A proline in a loop, with a glutamate right beside it, is the landmark of this site on the sHSP domain of dog heat shock protein beta-1.

The target sequence is: ALSRQLSSGVSEIRQTADRWRVSLDVNHFAPEELTVKTKDGVVEITGKHEERQDEHGYISRRLTPKYTLPPGVDPTLVSSSLSPEGTLTVEAPMPKPATQSAEITIPVT

The starting design, a 64-residue helical minibinder, is: MSEAIREWYERRIRRLAERAKAKLAQGDAEEAERLYDEVRYFIDRYVRRGGNPRKARLFRSFLR

Predicted starting complex, target first:
């Protein structure tokens, strides 16, 4: 099934044969408040919301979720984007699958 | 503020305001108000970071 996005605070990890992807609802954060880093095969997302006074008092938000990259994923190929809907998507190509089948390919001539 | 970030803000503001208006039309005033609070937040940041003043005036009109 295709991945679904929930309305608040929920992340979703999706992996296909070709791609690894995580989607995170960060609708309270502006782009400059978000940082995506990779270290030791872990993607760390940091969000730091400005403290400000509003009608409900002072508001400050932080988040630091971490996601382990699957084995073989090249961390230098990790990319991220932020949609106007407030969804941060971090993705990377998967490495080629290891050979696991006893099937034999017969070349077509 | 880079042009890409400015455009992100502008699109975010428009999308949130449209959703808030739709929720209000559906009778979900509680969700509409939450969305309008988000609209205010992003407009304020847009202005502080040097957003287009003409567009800022337009965006604030969405809050009426």
């Amino acid at each position: 099934a295709l991945s679904r996005q929930l309305s608040s605070g929920v992340s979703e990890i999706r992996q296909t044969a070709d791609r690894w992807r995580v989607s995170l609802d960060v609708n309270h954060f502006a782009p400059e408040e978000l940082t995506v880093k990779t270290k030791d095969g872990v993607v760390e997302i940091t969000g730091k919301h400005e403290e400000r006074q509003d009608e409900h008092g002072y508001i400050s938000r932080r988040l630091t979720p971490k996601y382990t990259l699957p084995p073989g994923v090249d961390p230098t190929l990790v990319s991220s984007s932020l949609s106007p809907e407030g969804t941060l998507t971090v993705e990377a190509p998967m490495p080629k699958p290891a050979t696991q089948s006893a099937e034999i390919t017969i070349p077509v001539t | 503020m880079s042009e890409a970030i400015r455009e992100w803000y502008e699109r975010r503001i428009r999308r949130l305001a449209e959703r808030a208006k739709a929720k209000l039309a559906q009778g979900d005033a509680e969700e509409a108000e939450r969305l309008y609070d988000e609209v205010r937040y992003f407009i304020d940041r847009y202005v502080r970071r040097g957003g287009n003043p003409r567009k800022a005036r337009l965006f604030r009109s969405f809050l009426r």

All structures and binding outcomes here are computational estimates, and none has been measured. Each trial alters the template, meaning the best design so far, and substitutions always refer to the binder.

Trial 1. What do R15H, F42M and R48Y do to the starting design?

Result: They are predicted to diminish binding. In the template, R15 and R48 form salt bridges with target E85 and E50, respectively, while F42 rests against target F29 and A30. The variant cannot be placed reliably, but lost charge pairing is a plausible cost.

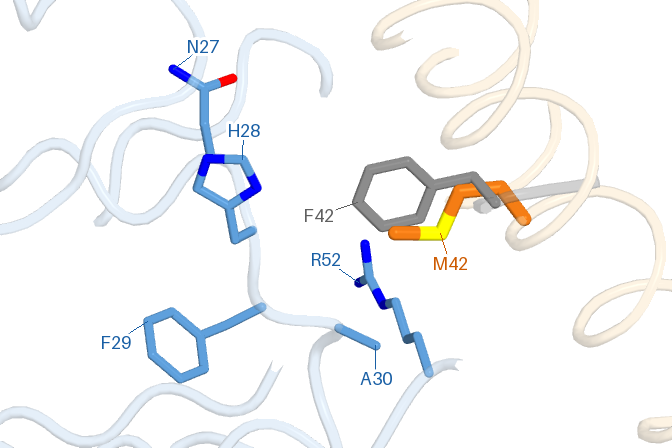
F42M near target F29 and A30, with the old side chain gray, the new one orange and target residues blue. The close-ups each come from a single predicted structure, whose polar contacts are dashed; the text follows the consensus of the predictions, so the two can differ.

Trial 2. How does the design fare with R12L and Y41R?

Result: It is a poorer predicted binder. On helix 1, R12 hydrogen-bonds to the target backbone at N27, P84 and E85; on helix 2, Y41 hydrogen-bonds to target E33 and H49. The new contacts are uncertain, though leucine's side chain cannot donate hydrogen bonds.

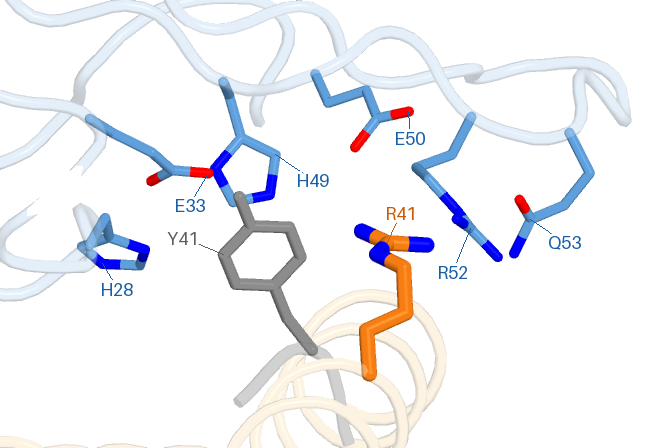
Y41R beside target E33, H49 and R52.

Trial 3. What follows from W8I with R45K?

Result: The predicted effect is negative. W8 nestles among target A30, P31, L82, S83 and P84, and R45 pairs with target E32, E33 and E50. No dependable pose emerges; isoleucine may cover too little surface, or lysine may not reproduce arginine's branched hydrogen bonding.

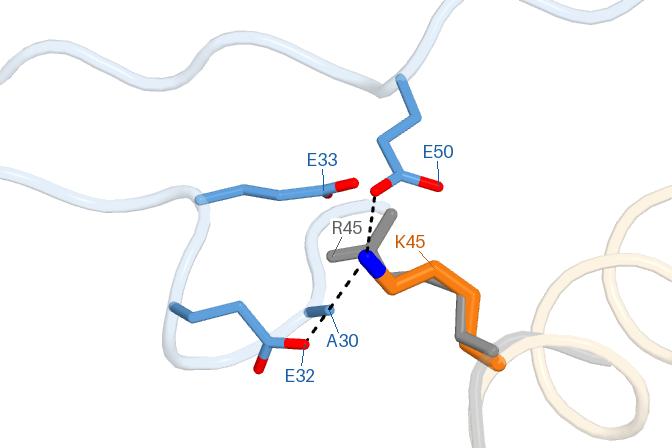
R45K among target E32, E33 and E50.

Trial 4. Do R12Y and R15S help or hurt?

Result: They are expected to hurt slightly. Both arginines reach the target loop carrying E85, R12 through the backbone and R15 through a salt bridge. Neutral replacements may suit this acidic loop less well, although their placement is unresolved.

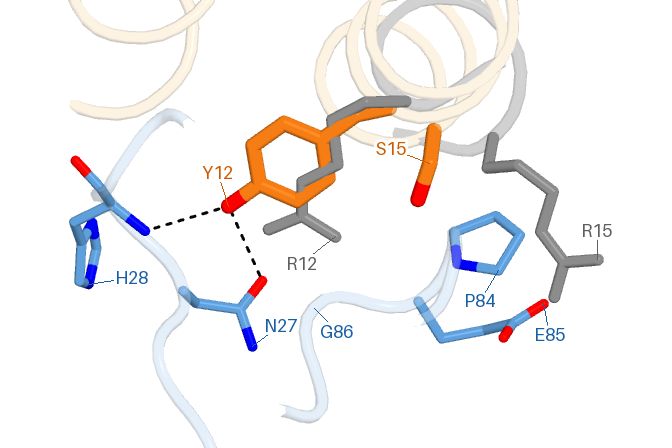
R12Y and R15S near target N27, P84 and E85.

Trial 5. What is the effect of W8S and R49Y?

Result: The pair is predicted to diminish binding. Serine lacks the broad ring that W8 lays against the target's prolines, and tyrosine lacks the charge that pairs R49 with target E32. Either loss could matter, and there is no trustworthy pose to consult.

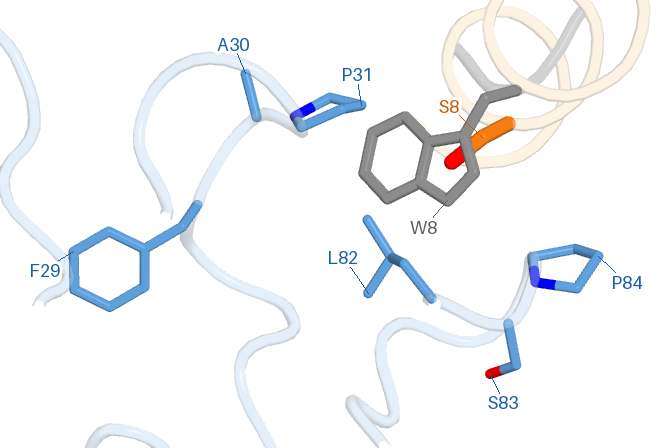
W8S among target P31, L82, S83 and P84.

Trial 6. How do E38W and R45E compare with the template?

Result: They make a poorer predicted binder. E38 originally hydrogen-bonds to target H28, and R45 faces a cluster of target glutamates. Reversing that arginine's charge could cause repulsion, but the variant's geometry is too uncertain to confirm this.

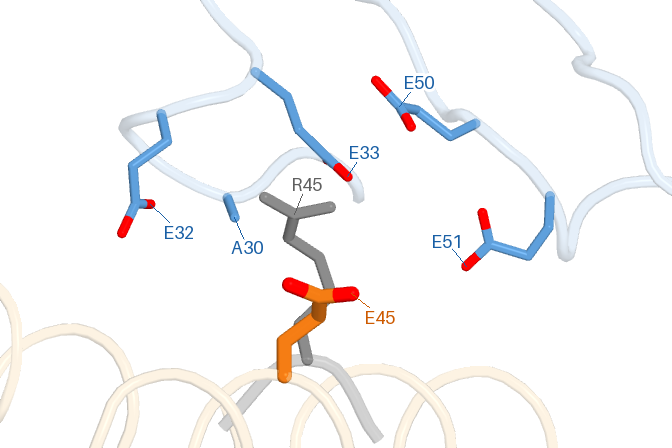
R45E near target E32, E33 and E50.

Trial 7. What happens with Y9T and D44Q?

Result: The predicted effect is negative. Y9 lies across target A30, P31 and E32 and hydrogen-bonds to that glutamate, whereas D44 has no lasting target contact. Losing the tyrosine seems the likelier cause, though the new arrangement is unclear.

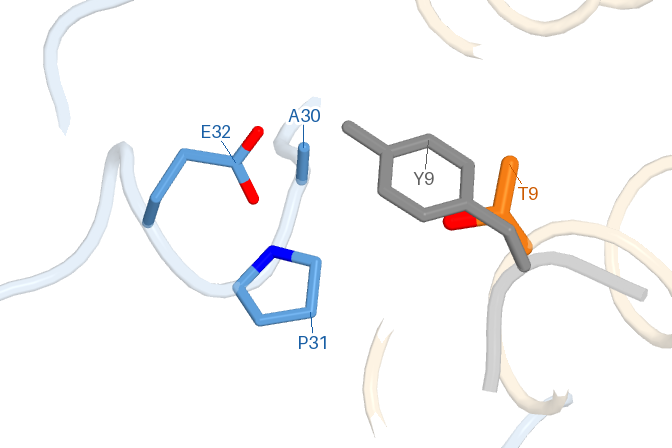
Y9T beside target A30, P31 and E32.

Trial 8. What comes of R12S with D37T?

Result: These substitutions are expected to hurt. D37 does not consistently touch the target, so suspicion falls on serine, probably too short to reach the backbone that R12 engages. The variant has no reliable pose, and the starting design remains the template.

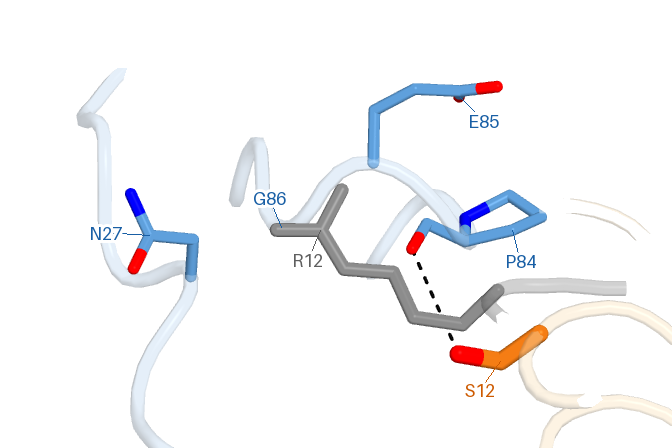
R12S near target N27, P84 and E85.

Trial 9. What does Y41E do alone?

Result: It is predicted to boost binding slightly and enters the template. Position 41 trades hydrogen bonds with target E33 and H49 for a salt bridge with target R61, which may offset lying against the like-charged target E51. The binder also shifts: I5 meets target E32, F42 moves from target F29 and A30 to H28, and R45 loses its pairing with target E32.

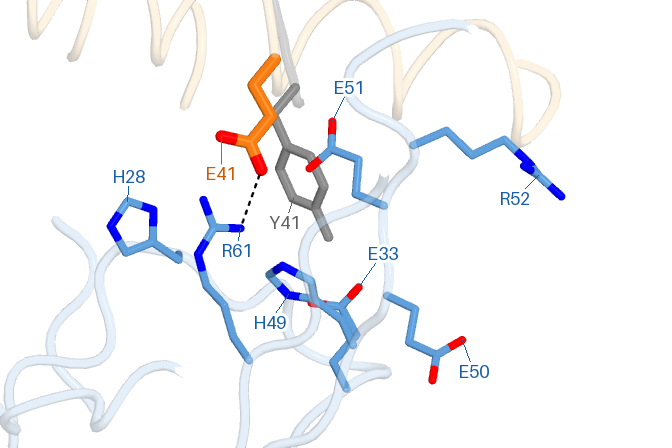
Y41E with target E33, H49, E51 and R61.

Trial 10. How does the template respond to W8Y, E41K and R45S?

Result: The predicted effect is strongly negative. The changes shrink the ring at position 8, reverse the charge facing target R61, and remove an arginine now bonded to target E33 and the H28 backbone. Any of these could contribute, and the resulting pose is uncertain.

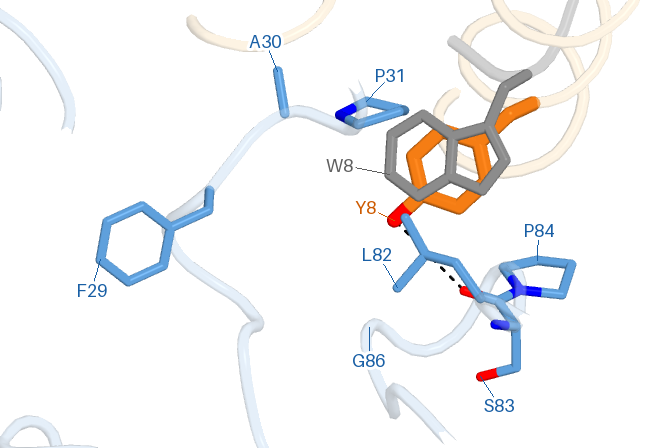
W8Y among target A30, P31, L82 and P84.

Trial 11. What about E7R together with R15Y?

Result: They are expected to help slightly, and both carry forward. Position 7 has no persistent target contact before or after. Y15 leans against target E85 in place of the old salt bridge, and E41 loses its pairing with target R61. These contacts do not readily explain the gain.

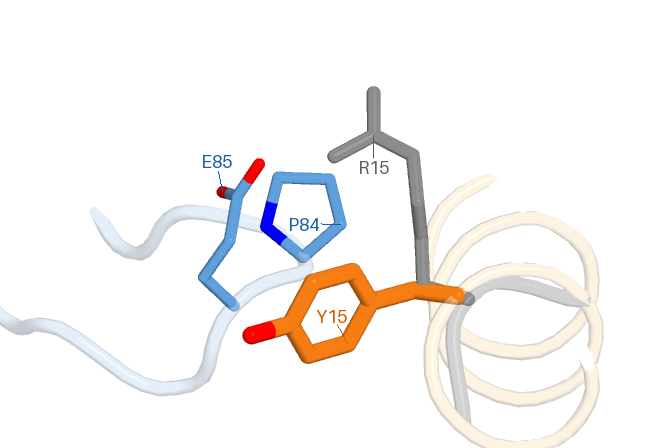
R15Y beside target P84 and E85.

Trial 12. What changes with I5V, E38Q and F42W?

Result: The design is a far better predicted binder and becomes the template. Where F42 contacts target H28, W42 covers both H28 and A30, and W8 gains packing against target S83. V5 only grazes target P31 and E32, where I5 rests on E32, and position 38 swaps a faint touch on target H28 for one on N27. The larger aromatic ring is a plausible explanation, but no variant isolates it.

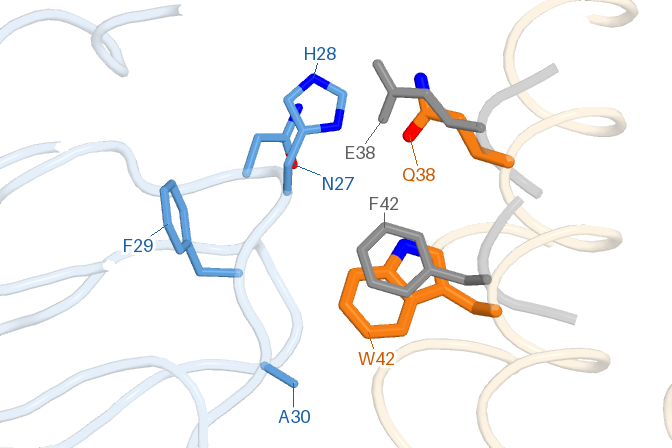
F42W and E38Q near target N27, H28 and A30.

Trial 13. Which way do R11A and N52D move the prediction?

Result: They are predicted to boost binding, and both are kept. A11 touches target P84 as R11 does, while W8 gains packing on that proline and Y15 loses it. Binder loop position 52 makes no stable target contact in either form. Alanine may let the helix settle more snugly, though the two effects cannot be separated.

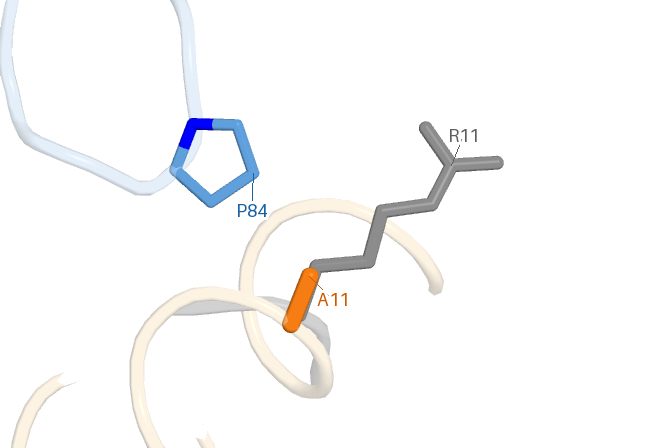
R11A next to target P84.

Trial 14. What is the outcome of R12Y with R45V?

Result: They are expected to hurt greatly. Both template arginines hydrogen-bond to the target backbone, and R45 also pairs with target E33. The variant's placement is unresolved, but it probably loses a polar anchor on each helix.

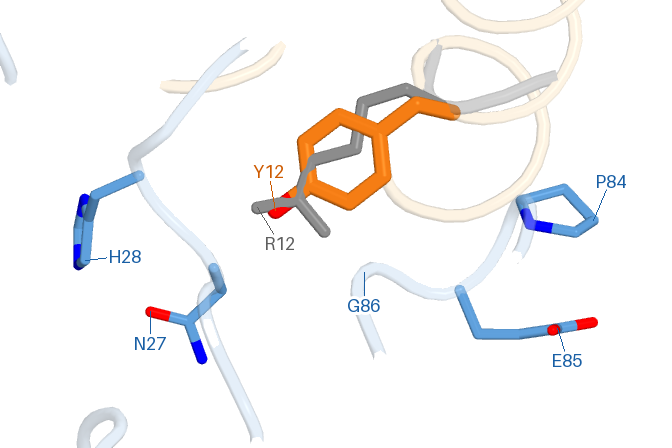
R12Y near target N27, P84 and E85, with the old binder superimposed on the new pose.

Trial 15. How do R12V and Y15H fare?

Result: The predicted effect is strongly negative. V12 and H15 both sit against target P84, but R12's backbone hydrogen bonds and Y15's contact with target E85 disappear. New contacts from E41 to target E51 and from R45 to target H49 apparently fail to compensate.

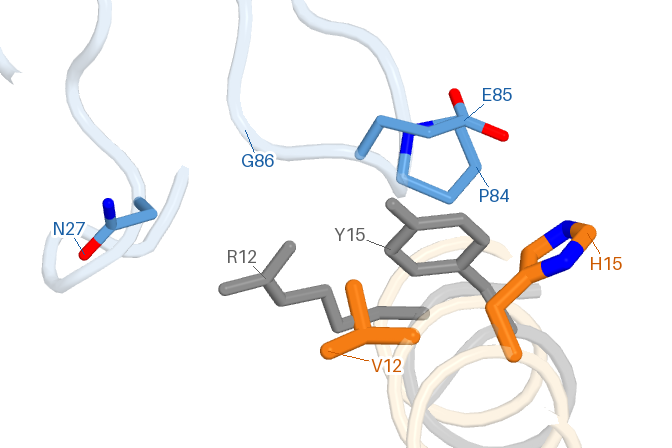
R12V and Y15H beside target N27, P84 and E85.

The best design comes from trial 13 and is a far better predicted binder than the start. It carries I5V, E7R, R11A, R15Y, E38Q, Y41E, F42W and N52D.

Its sequence is: MSEAVRRWYEARIRYLAERAKAKLAQGDAEEAERLYDQVREWIDRYVRRGGDPRKARLFRSFLR

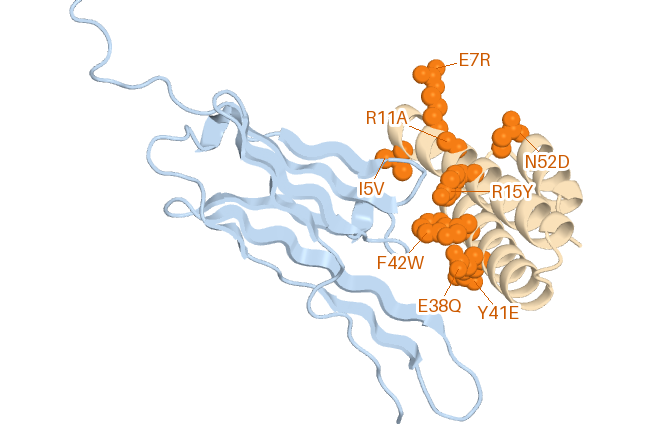
The final complex, with the target pale blue, the binder pale orange and side chains that differ from the start as orange spheres.

Against this target, the predictions favor aromatic packing flanked by arginines. On helix 1, that means a broad ring at W8 against target P31 and P84, a hydrogen-bonding ring at Y9 for target E32, and a long donor at R12 for the target backbone at N27, P84 and E85. Small A11 and aromatic Y15 fit alongside. On helix 2, they favor a large ring at W42 over target H28 and A30, with positive R45 and R49 facing target E33 and E32.

The changes to avoid are shrinking W8 or Y9 and replacing R12, R45 or R49. Every trial that does so gives a poorer predicted binder, although each includes other substitutions.